# Antibody Fv designs against a DUF306 domain-containing protein

The target is a DUF306 domain-containing protein from Usitatibacter rugosus: MPEPVTLAGTGWTVPGAANPGAAARLEFSTTGRVTGFTGCNMLTGSYTYDGDRLEVAAATTKRACLGAGNEAEALMLAILAGRPRAAISGNKLILTTPDGKRLELDRN

The starting Fv, numbered sequentially along each chain (H: heavy, L: light; target residues take no prefix): VH: QVQLVQSGAEVRKPGASVTVSCKTSGYTFTDYIVVWVRQAPGQGLEWMGVINPDDGETYFAQKFKGRVTLTRDTSTSTVFMELSSLRSDDTAIYYCARANTDDDTDFLSKYLDFWGQGTLVTVSS VL: DIVMTQSPLSLPVTPGEAASISCRSSQSLLLLNGHSALDWYLQKPGQSPQLLIYLASIRYTGVPHRFSGSGSGTEFTLKISRVEAEDVGVYYCMQSLIGSTFGQGTKVEIK

Computed backbone of the complex, before any changes:
């Protein structure tokens, strides 16, 4: 069984973006704040993690992206809205929603 | 007042191409994305694709990739939709619509608040 | 693509009665703010479609309060509390999470 994960004080980047500025990313503060980039928009809000499920209450900027930026944003937001389970394996964070959506991120 | 005015009806033979224009007014052209939707006779609405007039970026429904081209002319505030390799089942009314992306609601708000009048394209031999 | 399924596809009503239209999505449309990326449109006979409801539950400017939207995630409902003659037409739900997809439409007509 995976060890309980600690998100507080960690930062993560989704691999595979065309350039570093386009990469989706998340940072979890020690005070319950989350910030990031969806692949299209800046994200800021709060999170709680009970050792099993991640809860995020956040807002984004409202830039309209098409293509890859929209797809990246849709995936990240669907994951964060879905109360995902978090697992850390080495330098990887894996977020998995109950309906099976999965996002893999690299440790910053 | 916001308006989207489309070009007139078109008749084409199978295999040809057609271009429908959508001239906008009453708002800043480059601030809103434009969506294209079609409706075959007696059928429902079908989303085709979208263009960002600011940079010309496009995105298409899978069904239309390779056959639809969207372009714009910022000097005339006009969007153009070209559908190529026409078939008889492309007979439809084609609509342009403005998607609101600037409201105070949260992210991913892309609702279609203003629509053009529609353009009938008939494909027949 | 995200599939949107409406029911019923045909809804005859008597003026003054309530009407209810359902829309189901093949994937969750839930956003982080608790809203869902789901809109409702009405196409009256011979007209272009018009926006009624966005984000599942927010009435667009000028839309009568007899129209209300509800639901979250994958299941949504549009209600008309007292149908009027001018409400005749085809109602469509549309997801706006990844591109967009319309439901099949629900034709509301006076019986």
């Amino acid at each position: 069984m995976p060890e309980p994960v600690t998100l507080a004080g960690t930062g993560w980047t989704v691999p595979g973006a065309a350039n570093p500025g386009a990469a989706a990313r998340l940072e979890f503060s020690t005070t319950g704040r989350v910030t990031g980039f969806t692949g299209c928009n800046m994200l800021t809000g709060s999170y709680t993690y009970d050792g099993d499920r991640l809860e995020v209450a956040a807002a984004t900027t409202k830039r309209a992206c098409l293509g890859a930026g929209n797809e990246a944003e849709a995936l990240m937001l669907a994951i964060l809205a879905g109360r995902p389970r978090a697992a850390i394996s080495g330098n990887k964070l894996i977020l998995t929603t109950p309906d099976g959506k999965r996002l893999e991120l690299d440790r910053n | 007042q916001v308006q989207l005015v489309q070009s007139g009806a078109e008749v084409r033979k199978p295999g040809a191409s057609v271009t429908v224009s959508c001239k906008t007014s009453g708002y800043t052209f480059t601030d809103y994305i434009v969506v294209w939707v079609r409706q075959a006779p007696g059928q429902g609405l079908e989303w085709m694709g979208v263009i960002n007039p600011d940079d010309g970026e496009t995105y298409f429904a899978q069904k239309f990739k390779g056959r639809v081209t969207l372009t714009r002319d910022t000097s005339t505030s006009t969007v153009f939709m070209e559908l190529s390799s026409l078939r008889s089942d492309d007979t439809a009314i084609y609509y342009c619509a403005r998607a609101n992306t600037d409201d105070d609601t949260d992210f991913l708000s892309k609702y279609l608040d203003f629509w053009g009048q529609g353009t009938l394209v008939t494909v027949s031999s | 693509d995200i599939v949107m399924t409406q029911s019923p596809l045909s809804l005859p009503v008597t003026p003054g009665e309530a009407a209810s239209i359902s829309c189901r999505s093949s994937q969750s449309l839930l956003l982080l703010n608790g809203h869902s990326a789901l809109d409702w449109y009405l196409q009256k006979p011979g007209q272009s479609p018009q926006l009624l409801i966005y984000l599942a539950s927010i009435r667009y400017t000028g839309v009568p309060h007899r129209f209300s939207g509800s639901g979250s995630g994958t299941e949504f409902t549009l209600k008309i509390s007292r149908v009027e003659a001018e409400d005749v037409g085809v109602y469509y739900c549309m997801q706006s999470l990844i591109g967009s997809t319309f439901g099949q439409g629900t034709k509301v007509e006076i019986k």

All structures and binding effects here are computed by a predictive model, not measured in a laboratory.

## 1. H:Y59F and L:L32F

The first design changes Y to F at position H:59 and L to F at position L:32. In CDR-H2, H:Y59 rests against target G67, while L:L32 in CDR-L1 contacts the helix residues L77, L80 and A81. Predicted affinity is lower, so the starting Fv remains the working design. No reliable pose emerges, and the lost hydroxyl cannot be separated from the added bulk.

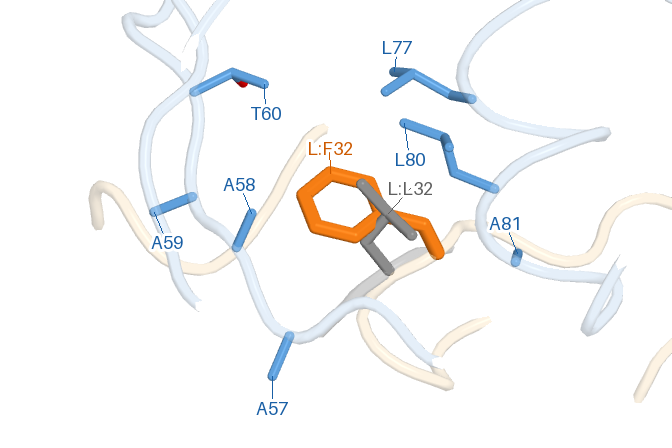
L:L32F near target A58, L77, L80 and A81, with the old side chain gray, the new one orange and the target blue. Only one of the repeated predictions is pictured each time, with dashes for its possible hydrogen bonds; the text goes by what most predictions agree on, which may be fewer bonds.

## 2. H:Y59T and L:L32D

The same contacts are tested with Y to T at position H:59 and L to D at position L:32. The pair is expected to reduce affinity and is dropped. The pose is uncertain, but a carboxylate probably suits the nonpolar helix face poorly, and threonine may not reach G67.

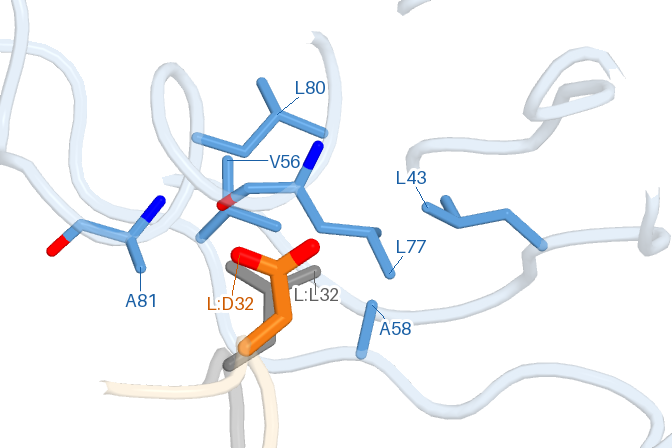
L:L32D overlaid on the earlier pose, near target V56, L77, L80 and A81.

## 3. L:G99L

G to L at position L:99 adds a side chain where CDR-L3 only grazes N70. This design is predicted to bind more weakly and is set aside. Its placement is unresolved, though leucine may be too hydrophobic for this polar spot.

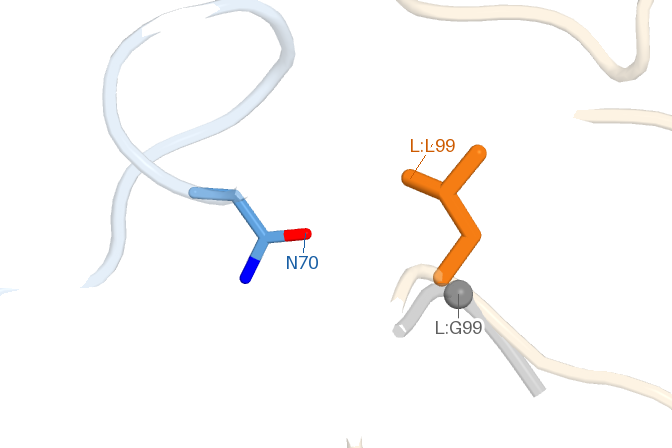
L:G99L beside target N70.

## 4. H:I51D and H:D103E

I to D at position H:51 accompanies D to E at position H:103. The original residues brush L66 and K62, respectively. The mutations are predicted to diminish binding and are discarded. No dependable pose results, and such faint original contacts do not explain the loss.

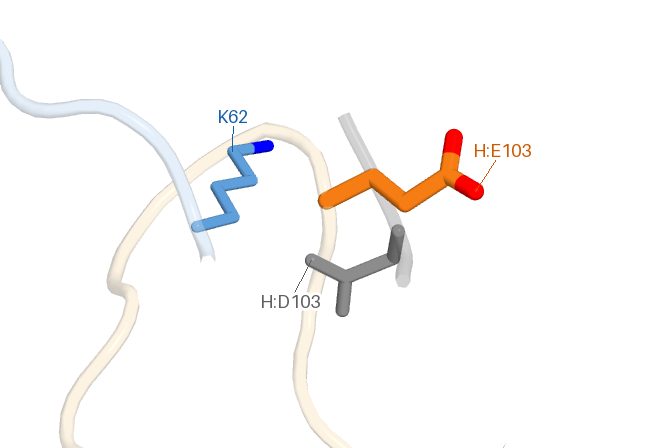
H:D103E beside target K62.

## 5. H:D106P and H:F107W

CDR-H3 takes D to P at position H:106 and F to W at position H:107. The aspartate lightly touches A59 and K62, the phenylalanine T61 and K62. Predicted affinity is about the same, and the working design stands. H:W107 settles against A64 while H:P106 skims T60, T61 and E73, suggesting a rearrangement with no net benefit.

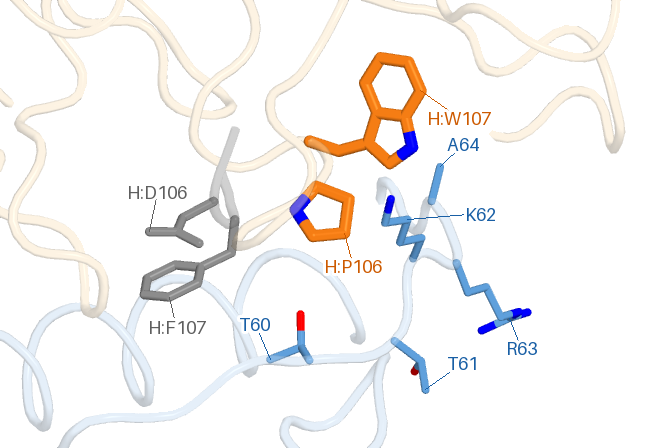
H:D106P and H:F107W near target T60 to A64, with the old binder overlaid on the new pose.

## 6. H:T105W

T to W at position H:105 replaces a residue that makes a backbone hydrogen bond to K62. The mutation is expected to reduce affinity and is not kept. The model cannot place this Fv reliably; the large indole may hinder a close approach to the target loop.

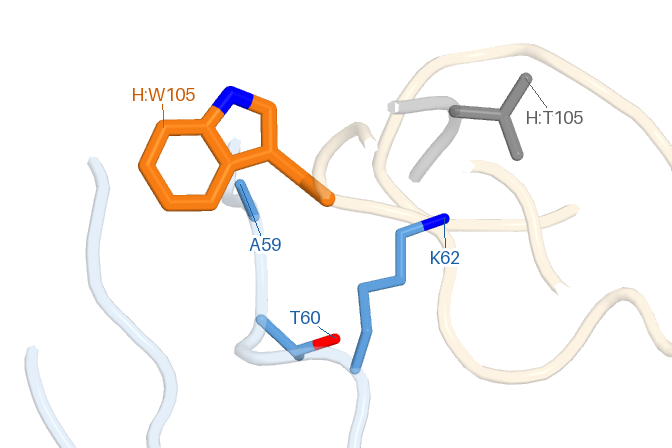
H:T105W overlaid on the earlier pose, near target A59, T60 and K62.

## 7. L:I98A

I to A at position L:98 shortens a side chain lying against A74. Predicted affinity is lower, so isoleucine stays. No clear pose is found, but alanine is probably too short to cover this part of the helix.

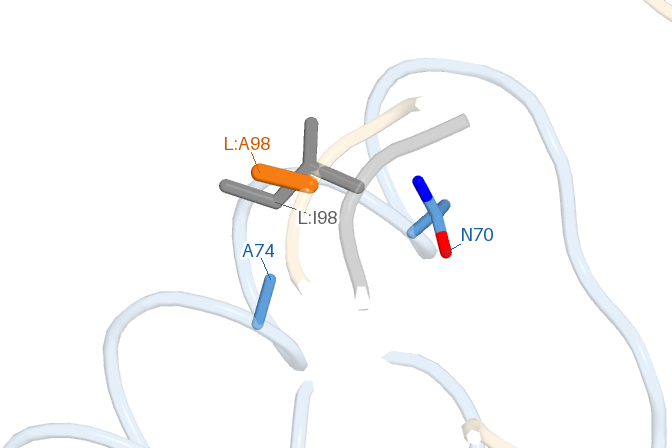
L:I98A near target N70 and A74.

## 8. L:L32P and L:G99R

This design combines L to P at position L:32, which contacts L77, L80 and A81, with G to R at position L:99, which grazes N70. It is predicted to bind far more tightly and becomes the working design.

L:P32 lies against A58, L77 and A81, and its backbone hydrogen-bonds to that of A58. L:R99 forms a salt bridge with E71. CDR-H3 also gains backbone hydrogen bonds, from H:D102 to K62 and H:D106 to T60, and H:L108 meets A64. Proline may brace CDR-L1 against the target strand while arginine complements the acidic helix residue, but neither mutation is tested alone.

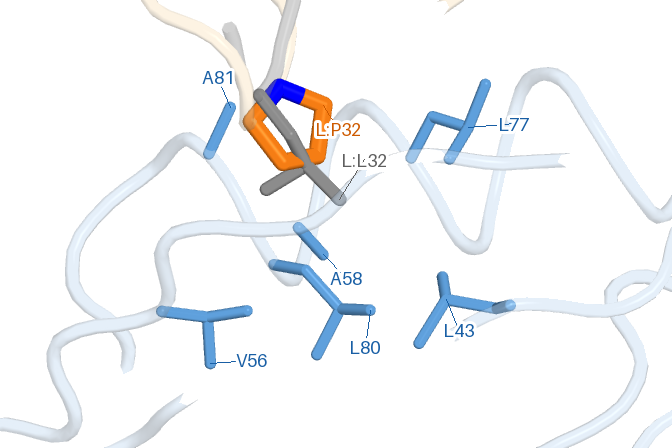
L:L32P near target V56, A58, L77, L80 and A81.

## 9. H:D106G

D to G at position H:106 alters a residue that now contacts A59 and pairs its backbone with that of T60. Predicted affinity is essentially unchanged, and the aspartate is retained. Glycine only skims A59 and T60, while the H:T105 bond to K62 and the H:L108 contact with A64 disappear. Why these losses cost so little is unclear.

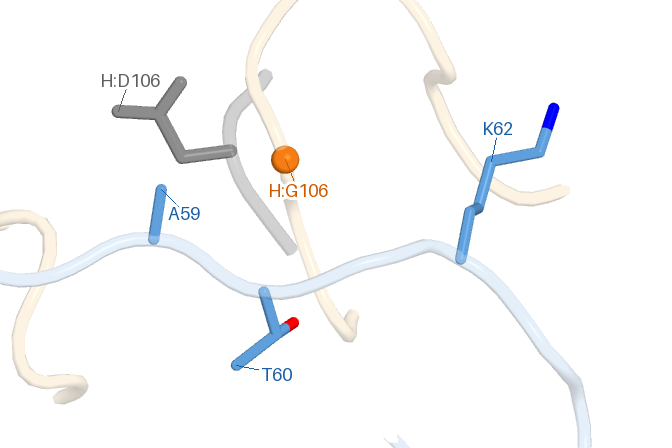
H:D106G near target A59, T60 and K62.

## 10. H:T101D and H:K110R

T to D at position H:101 and K to R at position H:110 replace residues in marginal contact with K62 and N70, respectively. Together they are predicted to boost binding, and both enter the working design.

H:D101 lies against K62 and forms a salt bridge with it, while H:R110 hydrogen-bonds to the backbone of C65. L:I98 gains contact with N70, although H:D103 loses a backbone hydrogen bond to K62. Either new polar anchor on the target loop could account for the gain.

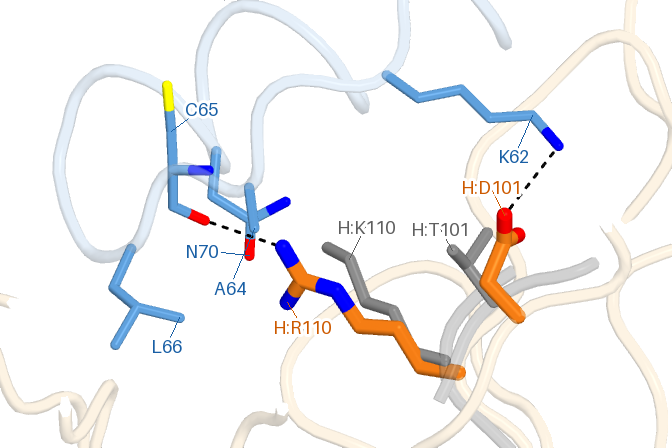
H:T101D and H:K110R near target K62, A64, C65, L66 and N70.

## 11. L:Q27K and L:L30E

CDR-L1 receives Q to K at position L:27, where glutamine hydrogen-bonds to K101, and L to E at position L:30, where leucine covers A81. Predicted affinity is far lower, and both are dropped. No trustworthy pose remains. Lysine may repel K101, and glutamate would put a charge against a nonpolar residue.

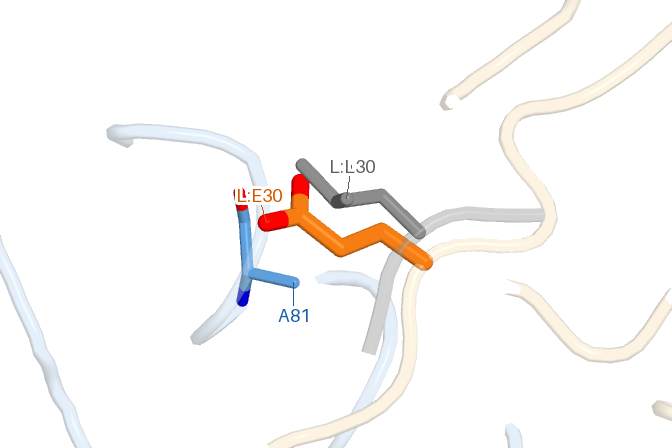
L:L30E overlaid on the earlier pose, beside target A81.

## 12. H:Y59F and L:L97K

Y to F at position H:59 is paired with L to K at position L:97. The tyrosine now contacts G67 and hydrogen-bonds to E71; the leucine brushes N70 and A74. This design is predicted to bind much more weakly and is set aside. With the pose unresolved, a charge near the nonpolar helix face is one plausible cause, and the missing hydroxyl another.

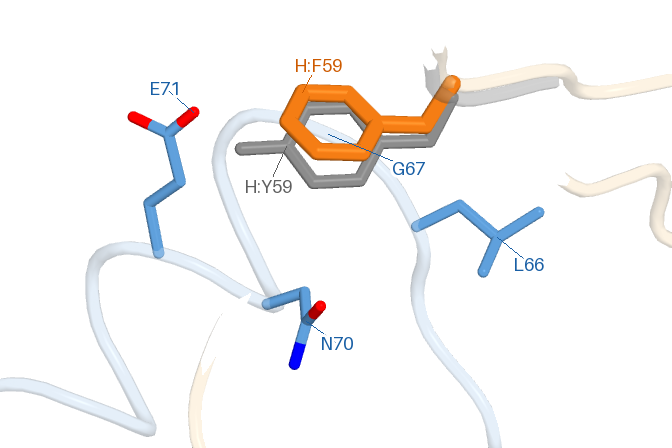
H:Y59F overlaid on the earlier pose, near target L66, G67, N70 and E71.

## 13. H:F107W and L:P32F

F to W at position H:107 and P to F at position L:32 enlarge two residues that share A58 and L77. H:F107 also contacts A59 and T60, while L:P32 touches A81 and makes its backbone bond to A58. The pair is expected to reduce affinity sharply and is discarded. The pose is unreliable, but larger rings may overcrowd the space between strand and helix. H:W107 appears tolerated in design 5, though in different surroundings.

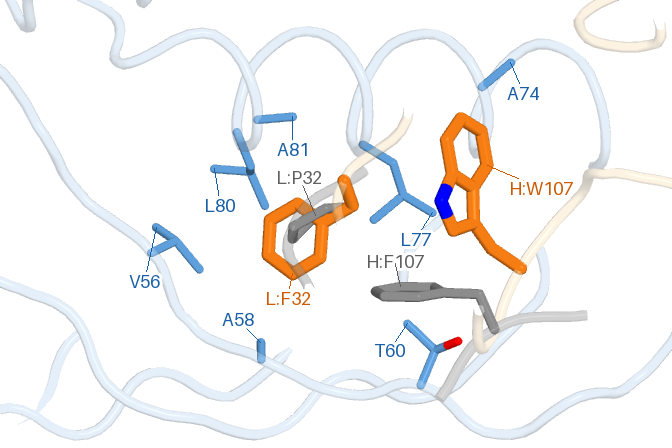
L:P32F and H:F107W near target A58, T60, L77 and A81.

## 14. H:V34M, H:A99E, H:Y111F and L:I98F

The heavy chain takes V to M at position H:34, A to E at position H:99 and Y to F at position H:111, all sites without steady target contact. The light chain takes I to F at position L:98, which lies against N70, E71 and A74. The set is expected to enhance affinity, and all four join the working design.

L:F98 touches the same three residues, and the heavy-chain replacements still make no steady contact. H:Y59 loses its hydrogen bond and packing with E71, and H:L108 leaves K62. The ring may cover the helix more fully, but the contacts do not establish the cause, and indirect effects on loop shape are possible.

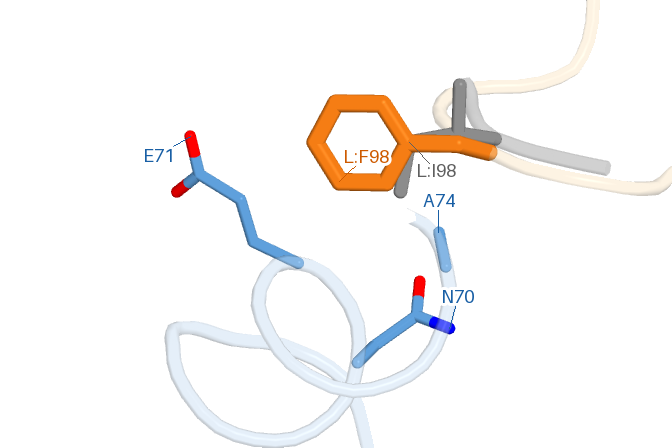
L:I98F near target N70, E71 and A74.

## 15. H:T105D and H:L108E

T to D at position H:105 replaces a hydrogen-bonding partner of K62, and L to E at position H:108 replaces the leucine against A64. These mutations are predicted to diminish binding greatly and are not kept. No firm pose emerges. Despite the nearby K62, more carboxylates may destabilize an already acidic CDR-H3, and glutamate sacrifices a nonpolar contact.

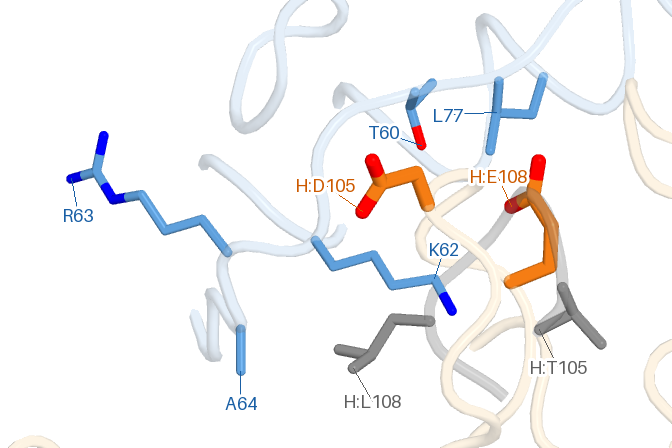
H:T105D and H:L108E overlaid on the earlier pose, near target T60, K62, R63 and A64.

## 16. L:L97F

L to F at position L:97 enlarges a side chain that only brushes N70 and A74. Predicted affinity is higher, and this becomes the working design.

L:F97 packs against A74, L77 and A78. H:L108 regains K62, while H:Y59 and L:Q27 lose their packing against G67 and K101, respectively. The ring probably reaches a nonpolar surface that leucine leaves uncovered, with the small alanines allowing a close approach.

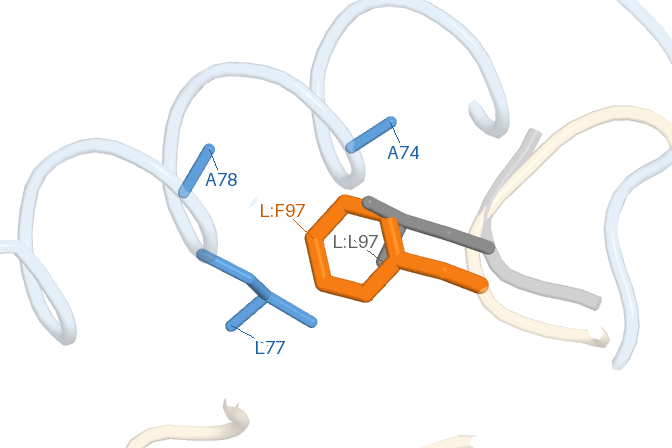
L:L97F near target A74, L77 and A78.

## 17. L:P32R and L:N33L

P to R at position L:32 alters the residue contacting A58, L77 and A81, and N to L at position L:33 alters a neighbor that grazes A58. The design is predicted to bind far more weakly, so the working design stands. Its pose is uncertain, but a long, charged arginine probably fits this compact nonpolar site poorly. The asparagine mutation may also contribute.

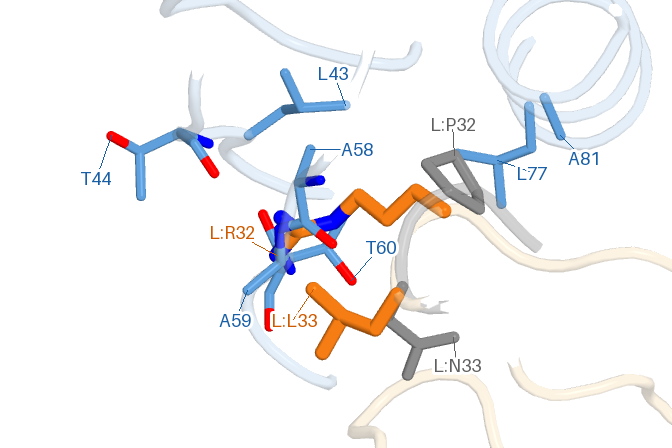
L:P32R and L:N33L overlaid on the earlier pose, near target A58, A59, L77 and A81.

## The best design and what the target favors

Design 16 is the best overall, with a confidently modelled interface and far higher predicted affinity than the starting Fv: VH: QVQLVQSGAEVRKPGASVTVSCKTSGYTFTDYIMVWVRQAPGQGLEWMGVINPDDGETYFAQKFKGRVTLTRDTSTSTVFMELSSLRSDDTAIYYCARENDDDDTDFLSRFLDFWGQGTLVTVSS VL: DIVMTQSPLSLPVTPGEAASISCRSSQSLLLPNGHSALDWYLQKPGQSPQLLIYLASIRYTGVPHRFSGSGSGTEFTLKISRVEAEDVGVYYCMQSFFRSTFGQGTKVEIK

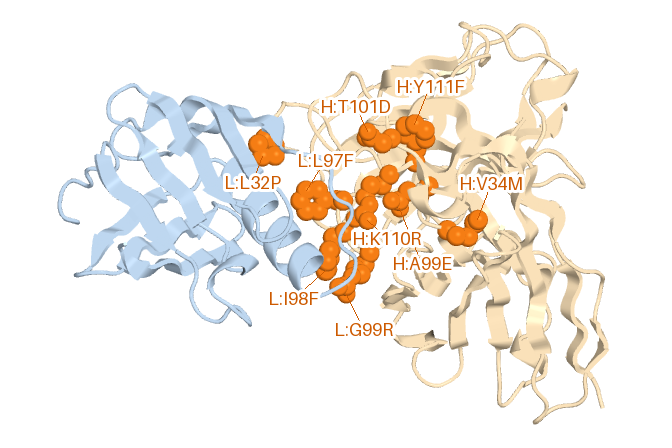
The final complex, with the target pale blue, the binder pale orange and side chains that differ from the start as orange spheres.

The predictions favor nonpolar coverage of the target helix: phenylalanine at L:97 against A74, L77 and A78, a substantial side chain such as phenylalanine at L:98, and leucine at L:30 against A81. Between that helix and the A58–T60 strand, they favor compact proline at L:32 alongside phenylalanine at H:107.

On the K62–G67 loop, the favored contacts include a salt bridge from H:D101 to K62, backbone hydrogen bonds from H:D102 and H:T105 to K62, and a hydrogen bond from H:R110 to the C65 backbone. H:L108 covers A64, while H:V50, H:E57 and H:Y59 surround L66. At the edge, neutral L:Q27 hydrogen-bonds to K101. L:R99 arrives with the large predicted gain of design 8, but its salt bridge to E71 is not among the final contacts.

The predictions disfavor alanine at L:98, leucine at L:99 and tryptophan at H:105, each tested alone. Combined mutations also argue, less directly, against charges at L:30, L:32, L:97 or H:108, phenylalanine at L:32, lysine facing K101, and replacing H:Y59.